Scientist: How can a helical minibinder cover a site where greasy side chains lie among charges and exposed loop backbone? The target is a hydrogenase maturation protease from Acidobacteriota.

Target sequence: MVLVSGIGYSNLRDMSFGRVLLSTLEQMDWPEHVHVEDLNYGPIMIYQSLEASAVKYDRAVFVSAAKRGREPGTLHIYRWHGELPRDSEIQARIEEAITGVIDLDNLLIVCKHFGVLPEDVTIVEVEPQSEEWGSEFSPDVAARVDEAIQAVRQRALDQ

Starting binder: NKIMKYFREFLDLFPEAVKVFLKAARNGASPEELLEIIEEYEEELDEILEKLEEEAGDDPAAQEFIQLLKNQKANVITLLKGIVEALQ

The two are predicted to dock like this:
């Protein structure tokens, strides 16, 4: 079973990359073992839902936007290796997650800490060029959409 | 525009409120002291939401976004007040 989601708020231009692509991903045809889910309701509620679920995922593919200091407007695809931070950072992430703030890093750390995150996690991530209110991506981020969708699809279907 | 600025201020303040409350509770603050912390942070969060309302004007997408933040705040405030009640 493979979990696919796009993580982020809407209407924040490039920072909405994950949420906007989630809408496209939901409308695509997927085999039964690939579940595209809206996980934009806070990390604590997500881990509770995954823990209670009869479906257990052995792979996850997430698309999002994050400021990592890379060239703005570039796309990055990588495996999340899942090393948990120190206890104090885990506690800070849990405290933030209680608020329901939508944040992929919080989601990953909380779900890993509580043992509901699959070991096989791929991140498809754009470096944002725009951090503004609005519906449209910057030109460079808009140019990455098709590549990001294909990366998510390929990784989700990979044997 | 200033929507992104005030949204960032909201996101910075919101986890801080929870952190301050939990630390005070662990250190043995009275129910009255804990309620004061809740009230103070609720007031500060509401001031930020008012600035967001001013920037949003009549934009339906912005108003829907602000309603999401209001709901998140209300849920957290209810949770924190429930903790105080359990301590009494």
């Amino acid at each position: 079973m493979v979990l696919v989601s796009g993580i982020g708020y809407s209407n924040l231009r490039d920072m909405s990359f994950g949420r906007v692509l989630l809408s496209t991903l939901e409308q695509m045809d997927w085999p039964e073992h690939v579940h595209v889910e809206d996980l934009n309701y806070g990390p604590i509620m997500i881990y509770q839902s995954l823990e209670a679920s009869a479906v257990k995922y052995d792979r996850a593919v997430f698309v999002s936007a994050a400021k990592r200091g890379r060239e703005p407007g570039t796309l990055h695809i990588y495996r999340w290796h899942g090393e948990l931070p120190r206890d104090s950072e885990i506690q800070a992430r849990i405290e933030e997650a209680i608020t329901g703030v939508i944040d992929l890093d919080n989601l990953l750390i909380v779900c890993k800490h509580f043992g509901v995150l699959p070991e096989d996690v791929t991140i498809v991530e754009v470096e944002p060029q725009s951090e503004e209110w609005g519906s449209e991506f910057s030109p460079d981020v808009a140019a990455r959409v098709d590549e990001a969708i294909q990366a998510v699809r390929q990784r989700a279907l990979d044997q | 525009n200033k929507i992104m600025k005030y949204f960032r201020e909201f996101l910075d303040l919101f986890p801080e409120a929870v952190k301050v409350f939990l630390k005070a509770a662990r250190n043995g603050a009275s129910p009255e002291e804990l309620l004061e912390i809740i009230e103070e942070y609720e007031e500060e969060l509401d001031e930020i939401l008012e600035k967001l309302e001013e920037e949003a004007g009549d934009d339906p997408a912005a108003q829907e976004f602000i309603q999401l933040l209001k709901n998140q705040k209300a849920n957290v405030i209810t949770l924190l007040k429930g903790i105080v009640e359990a301590l009494q």

Colleague: Each substitution is judged against the parent, meaning the best design so far. All structures and outcomes here are computed, and none is measured.

Scientist: What does Asn1Tyr do at the binder's tip?

Colleague: The modelled interface deteriorates. Asn1 grazes the target's Trp133, while tyrosine cannot be placed reliably, so the cause is unclear.

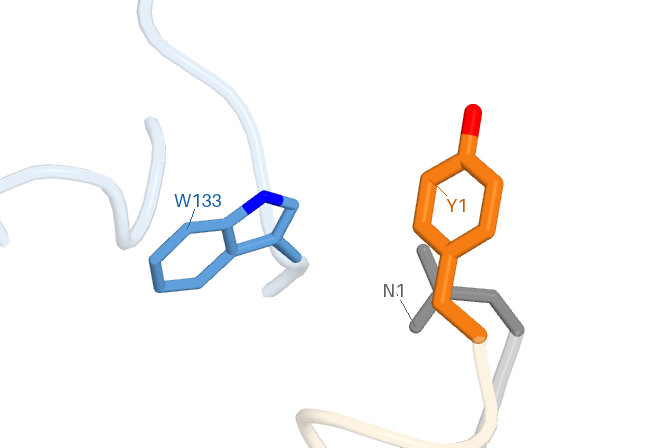
Asn1Tyr beside target Trp133, with the old side chain gray, the new one orange and target residues blue. Here and below, any dashes link polar atoms that lie close in one sampled model; the discussion ignores those that don't recur across predictions.

Scientist: And Leu68Gln, in helix 3?

Colleague: It is predicted to bind far better and becomes the parent. Leucine rests against target Tyr9. Glutamine keeps that contact, reaches Ile102 and hydrogen-bonds to the backbone of Gly8 and Ser10. Its amide probably suits this loop by satisfying backbone groups that leucine cannot, though contacts also shift elsewhere.

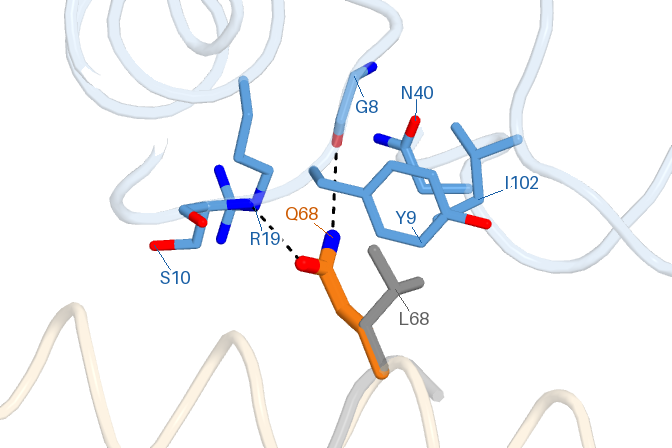
Leu68Gln near target Gly8, Tyr9, Ser10 and Ile102, with the old binder superimposed on the new pose.

Scientist: What about Pro15Arg, in helix 1?

Colleague: The modelled interface improves, and arginine is carried forward. Proline's contact with target Thr99 gives way to a salt bridge with Glu96. Charge pairing plausibly helps, as may removing a proline from a helix.

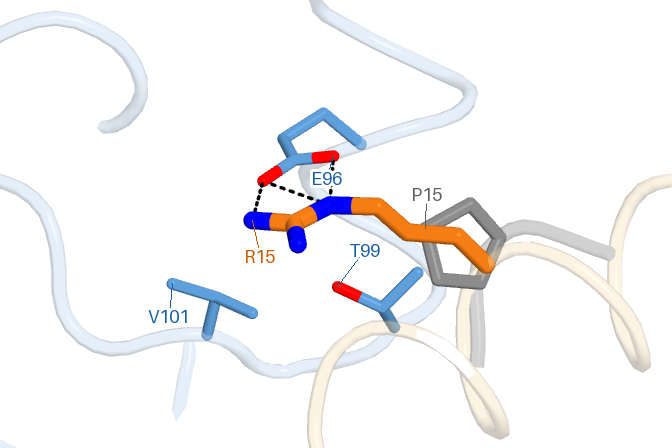
Pro15Arg with target Glu96, Thr99 and Val101.

Scientist: How does Leu79Val fare in helix 3?

Colleague: Predicted binding is about the same, so leucine stays. Both side chains meet the target's Ile44 and Ile98, suggesting that this hydrophobic patch accepts a shorter partner.

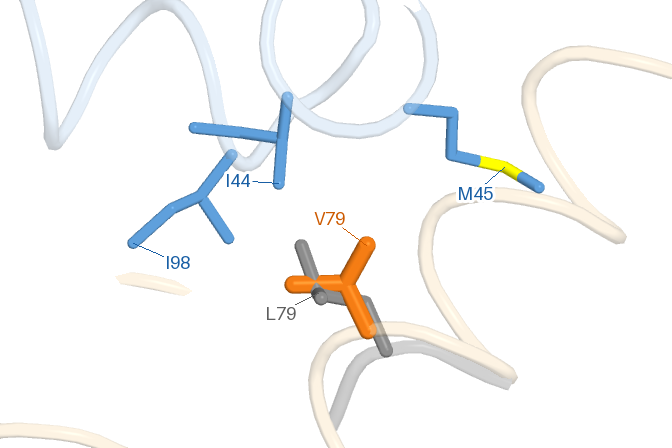
Leu79Val with target Ile44, Met45 and Ile98.

Scientist: And Gln72Met, on the same helix?

Colleague: That is expected to reduce affinity. Glutamine hydrogen-bonds to target Tyr9 and the Thr99 backbone. Methionine lies against Gly100 and Val101 without those bonds, and packing apparently fails to compensate.

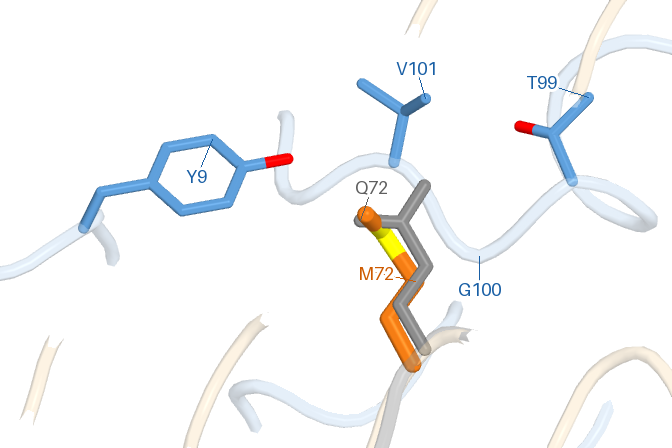
Gln72Met with target Tyr9, Thr99, Gly100 and Val101.

Scientist: What does Asn1Tyr do in the current parent?

Colleague: The modelled interface holds level. Tyrosine now settles against target Trp133, which asparagine only brushes, but the contact brings no evident benefit and Asn1 remains.

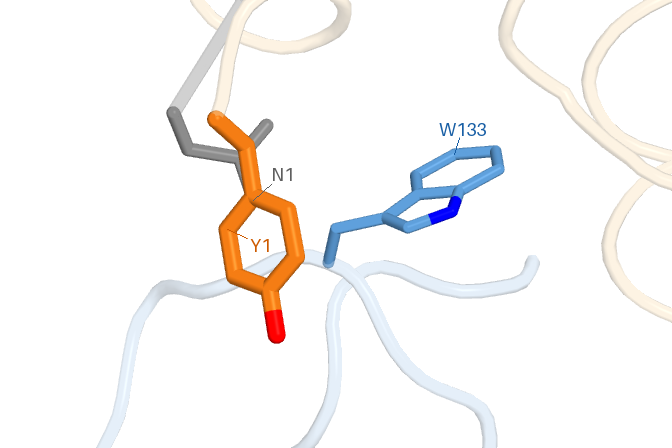
Asn1Tyr beside target Trp133.

Scientist: How about Arg15Asn + Ala62Met?

Colleague: This design is predicted to bind far worse. Asparagine gives up the salt bridge to target Glu96 and scarcely reaches Thr99. Methionine, in helix 3, keeps alanine's contact with target Trp133, but binder Ala56 loses that ring, and binder Ala61 loses target Ser10 and Asn11. Lost charge, added bulk or both could be responsible.

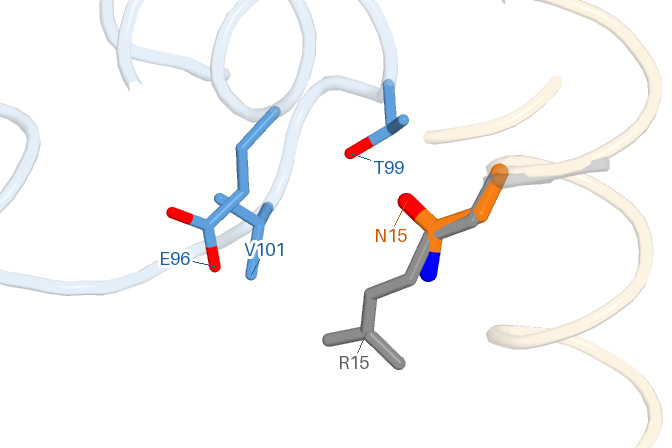
Arg15Asn with target Glu96, Thr99 and Val101.

Scientist: And Phe65Met, in helix 3?

Colleague: The modelled interface deteriorates sharply. Phenylalanine nestles among the target's Tyr9, Ser10, Leu12 and Trp133. Methionine retains all but Leu12, yet a flexible chain probably fills this space less well than a broad ring.

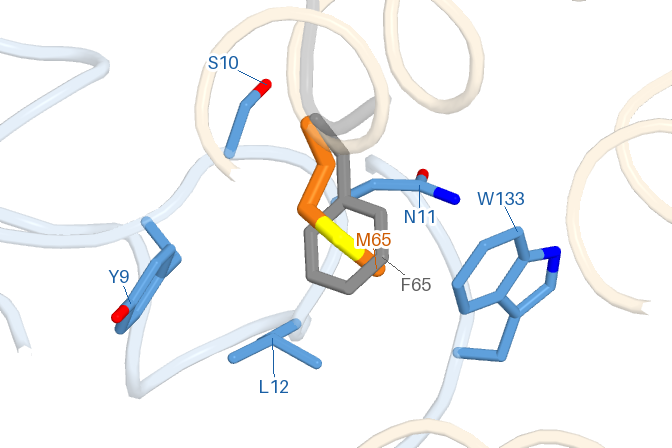
Phe65Met among target Tyr9, Ser10, Leu12 and Trp133.

Scientist: What happens with Asn1Phe + Phe65Trp?

Colleague: Expected affinity hardly moves, and the parent stands. Phe1 finds no lasting partner. Trp65 meets target Tyr9, Ser10 and Trp133 but misses Leu12, just as methionine does. That suggests an aromatic ring matters more than the Leu12 contact, although tryptophan is not tested alone.

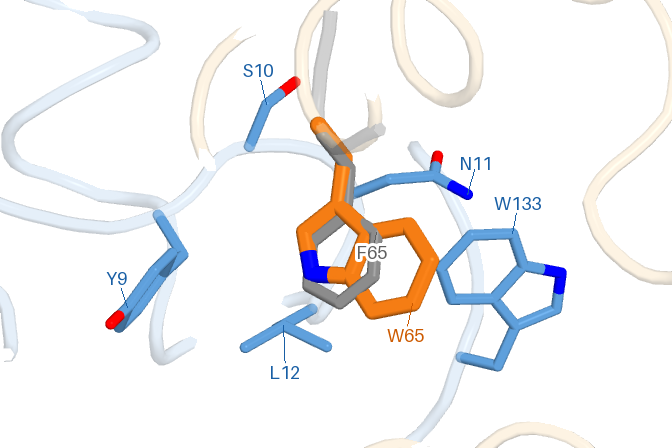
Phe65Trp among target Tyr9, Ser10, Leu12 and Trp133.

Scientist: And Phe14Lys + Gly82Gln, in helices 1 and 3?

Colleague: The pair is expected to enhance affinity, and both enter the parent. Lysine lies against target Thr99 as phenylalanine does, adding a hydrogen bond to its backbone. Gln82 skims target Gln48, where glycine has no stable contact. Meanwhile, binder Gln72 moves its backbone bond from target Thr99 to Gly100. Neither substitution can take the credit alone.

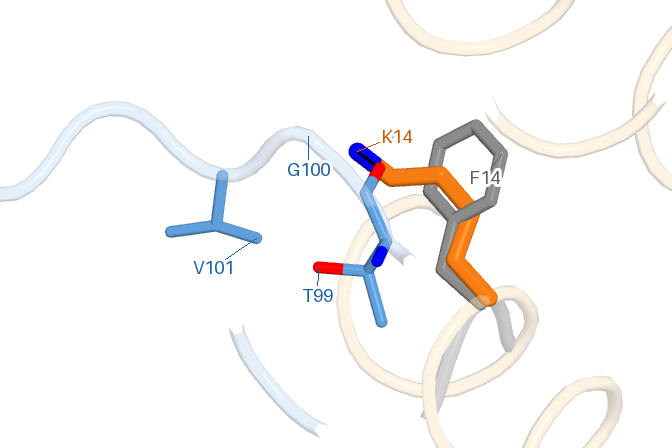
Phe14Lys with target Thr99, Gly100 and Val101.

Scientist: What does Asn75Ile do in helix 3?

Colleague: It is predicted to bind about equally, so asparagine stays. Isoleucine trades a hydrogen bond to the target's Tyr41 backbone for packing against Tyr41 and Gly100, while keeping Met45. The loss and gain may cancel.

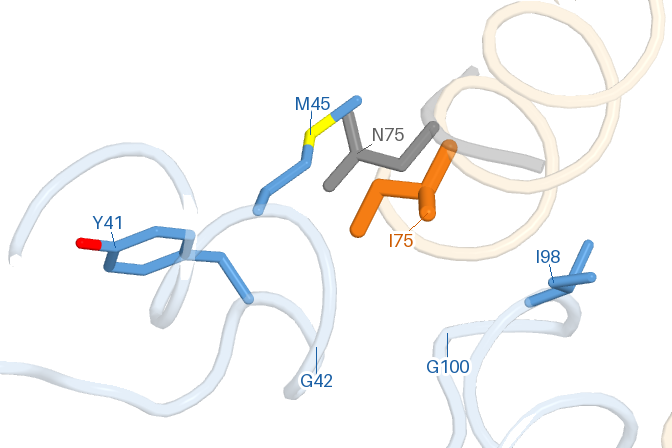
Asn75Ile with target Tyr41, Met45 and Gly100.

Scientist: How about Lys14Arg + Asn75Leu?

Colleague: The modelled interface deteriorates. Arginine keeps lysine's contacts, adding a salt bridge to target Glu96 and a hydrogen bond to the Thr99 side chain. Leucine touches target Tyr41 and Met45 without asparagine's backbone bond. Since isoleucine loses that bond harmlessly, the contacts do not explain this result.

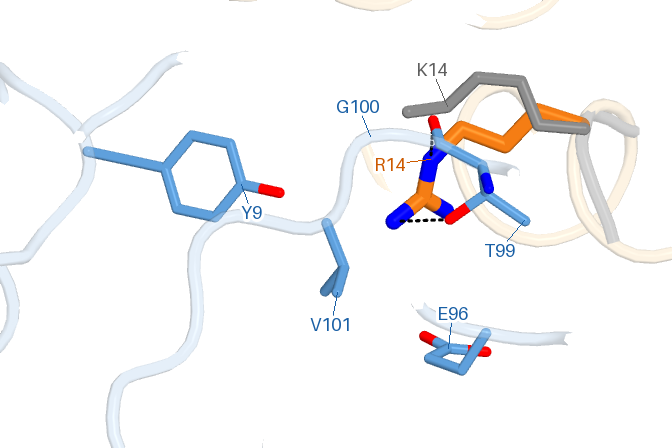
Lys14Arg with target Glu96, Thr99 and nearby residues.

Scientist: And Gln82Phe?

Colleague: No real change in affinity is expected. Glutamine only grazes target Gln48 and phenylalanine makes no persistent contact, so there seems little to lose.

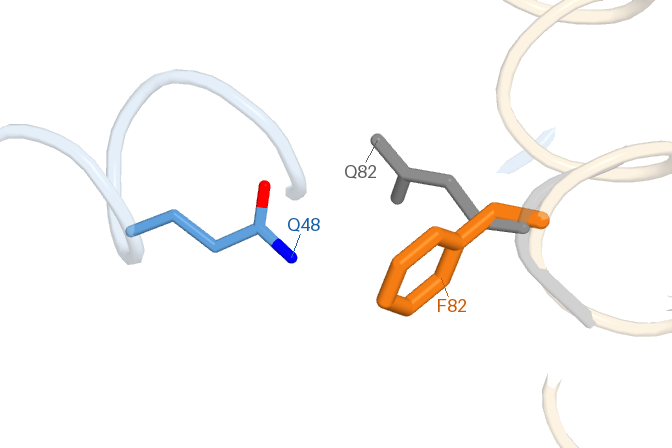
Gln82Phe beside target Gln48.

Scientist: What about Gln82Arg?

Colleague: Predicted binding stays level, and Gln82 remains. Arginine brushes target Met45 as well as Gln48, consistent with a tolerant position at the rim.

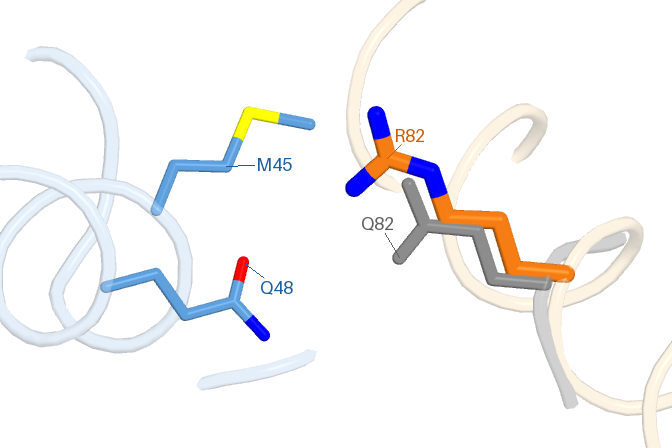
Gln82Arg with target Met45 and Gln48.

Scientist: How does Lys14Ser fare?

Colleague: The modelled interface is about as good, and the parent keeps lysine. Serine still touches target Thr99 but lacks the bond to its backbone, and binder Gln72 loses its bond to target Gly100. Neither bond appears essential here, nor does lysine's charge.

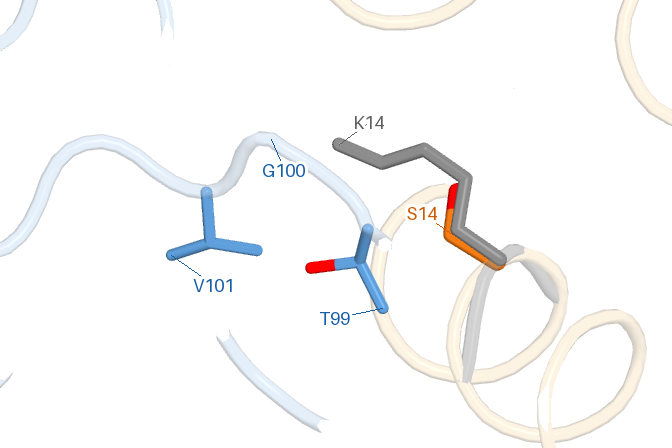
Lys14Ser with target Thr99, Gly100 and Val101.

Scientist: And Leu69Phe + Gln72His, both in helix 3?

Colleague: Together they are predicted to bind worse. Either residue at 69 leans on target Tyr9. Histidine bonds to the target's Asn40 and Gly100 backbone but loses glutamine's hydrogen bond to Tyr9, as methionine does. That loss may matter, though binder Ala61 also rearranges its contacts, and the added phenylalanine could contribute.

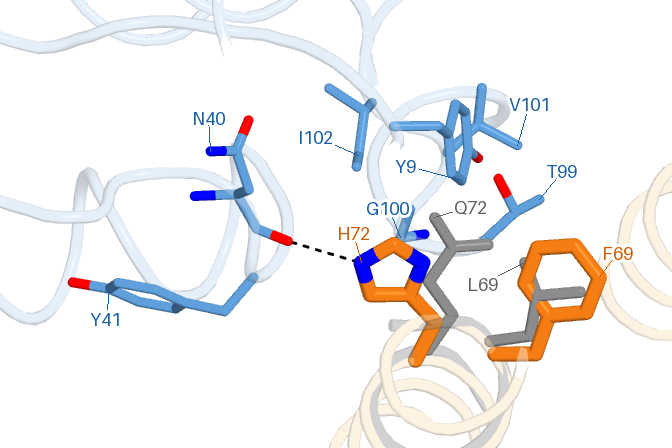
Leu69Phe + Gln72His with target Tyr9, Asn40, Tyr41, Gly100 and Ile102.

Scientist: What comes of Ile3Tyr + Phe65Asp?

Colleague: They are expected to reduce affinity greatly. Tyrosine, in helix 1, preserves isoleucine's contact with target Trp133. Aspartate hydrogen-bonds to the target's Ser10 and Asn11 backbone but abandons Leu12 and Trp133, and binder Ala56 and Ala62 lose Trp133 too. Putting a charge in this greasy space is the likelier cause, though it is not isolated.

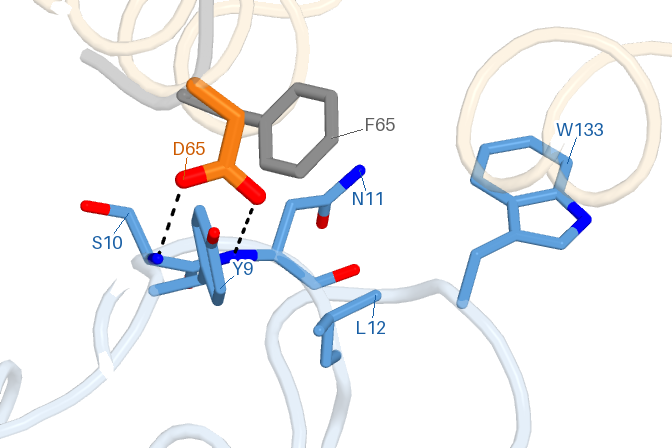
Phe65Asp among target Tyr9, Ser10, Asn11, Leu12 and Trp133.

Scientist: And Leu79Val in this parent?

Colleague: Modelled binding is essentially unchanged, so leucine is retained. Valine holds target Ile44 and Ile98 but loses Met45, while binder Gln82 gains a hydrogen bond to target Gln48.

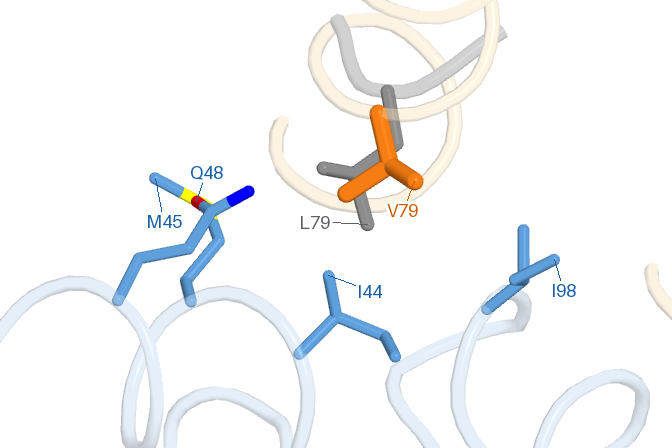
Leu79Val with target Ile44, Met45, Gln48 and Ile98.

Scientist: Which design comes out best overall?

Colleague: The one carrying Phe14Lys + Pro15Arg + Leu68Gln + Gly82Gln. It is predicted to bind far better than the start, with a confidently modelled interface.

Its sequence: NKIMKYFREFLDLKREAVKVFLKAARNGASPEELLEIIEEYEEELDEILEKLEEEAGDDPAAQEFIQQLKNQKANVITLLKQIVEALQ

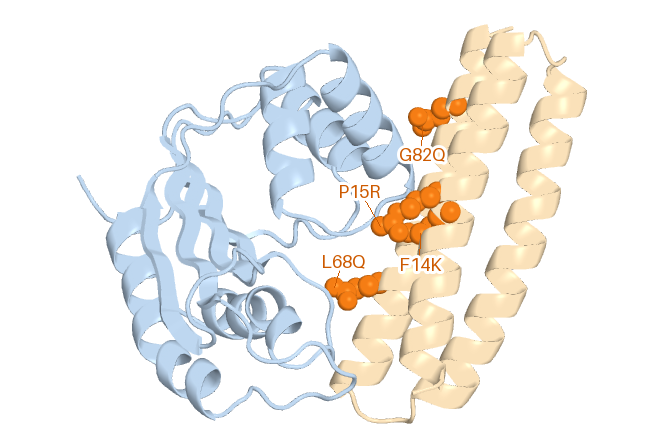
The whole final complex, target pale blue and binder pale orange, with side chains that differ from the start as orange spheres.

Scientist: So what does this target want from a binder?

Colleague: The predictions favor an aromatic anchor beside polar groups that engage the target's loops. On binder helix 3, that means phenylalanine, or perhaps tryptophan, at 65 against target Tyr9 and Trp133, glutamine at 68 for the Gly8 and Ser10 backbone, and glutamine at 72 for Tyr9. On helix 1, they favor arginine at 15, opposite target Glu96.

Other binder positions look more forgiving: 79 takes leucine or valine, 75 asparagine or isoleucine, 14 lysine or serine, and 82 quite varied side chains. The predictions argue against leucine at 68, proline at 15, methionine at 65 or 72, and probably aspartate at 65. Extra contacts alone are a poor guide, since the modelled interface seems to depend more on matching each side chain to the chemistry it faces.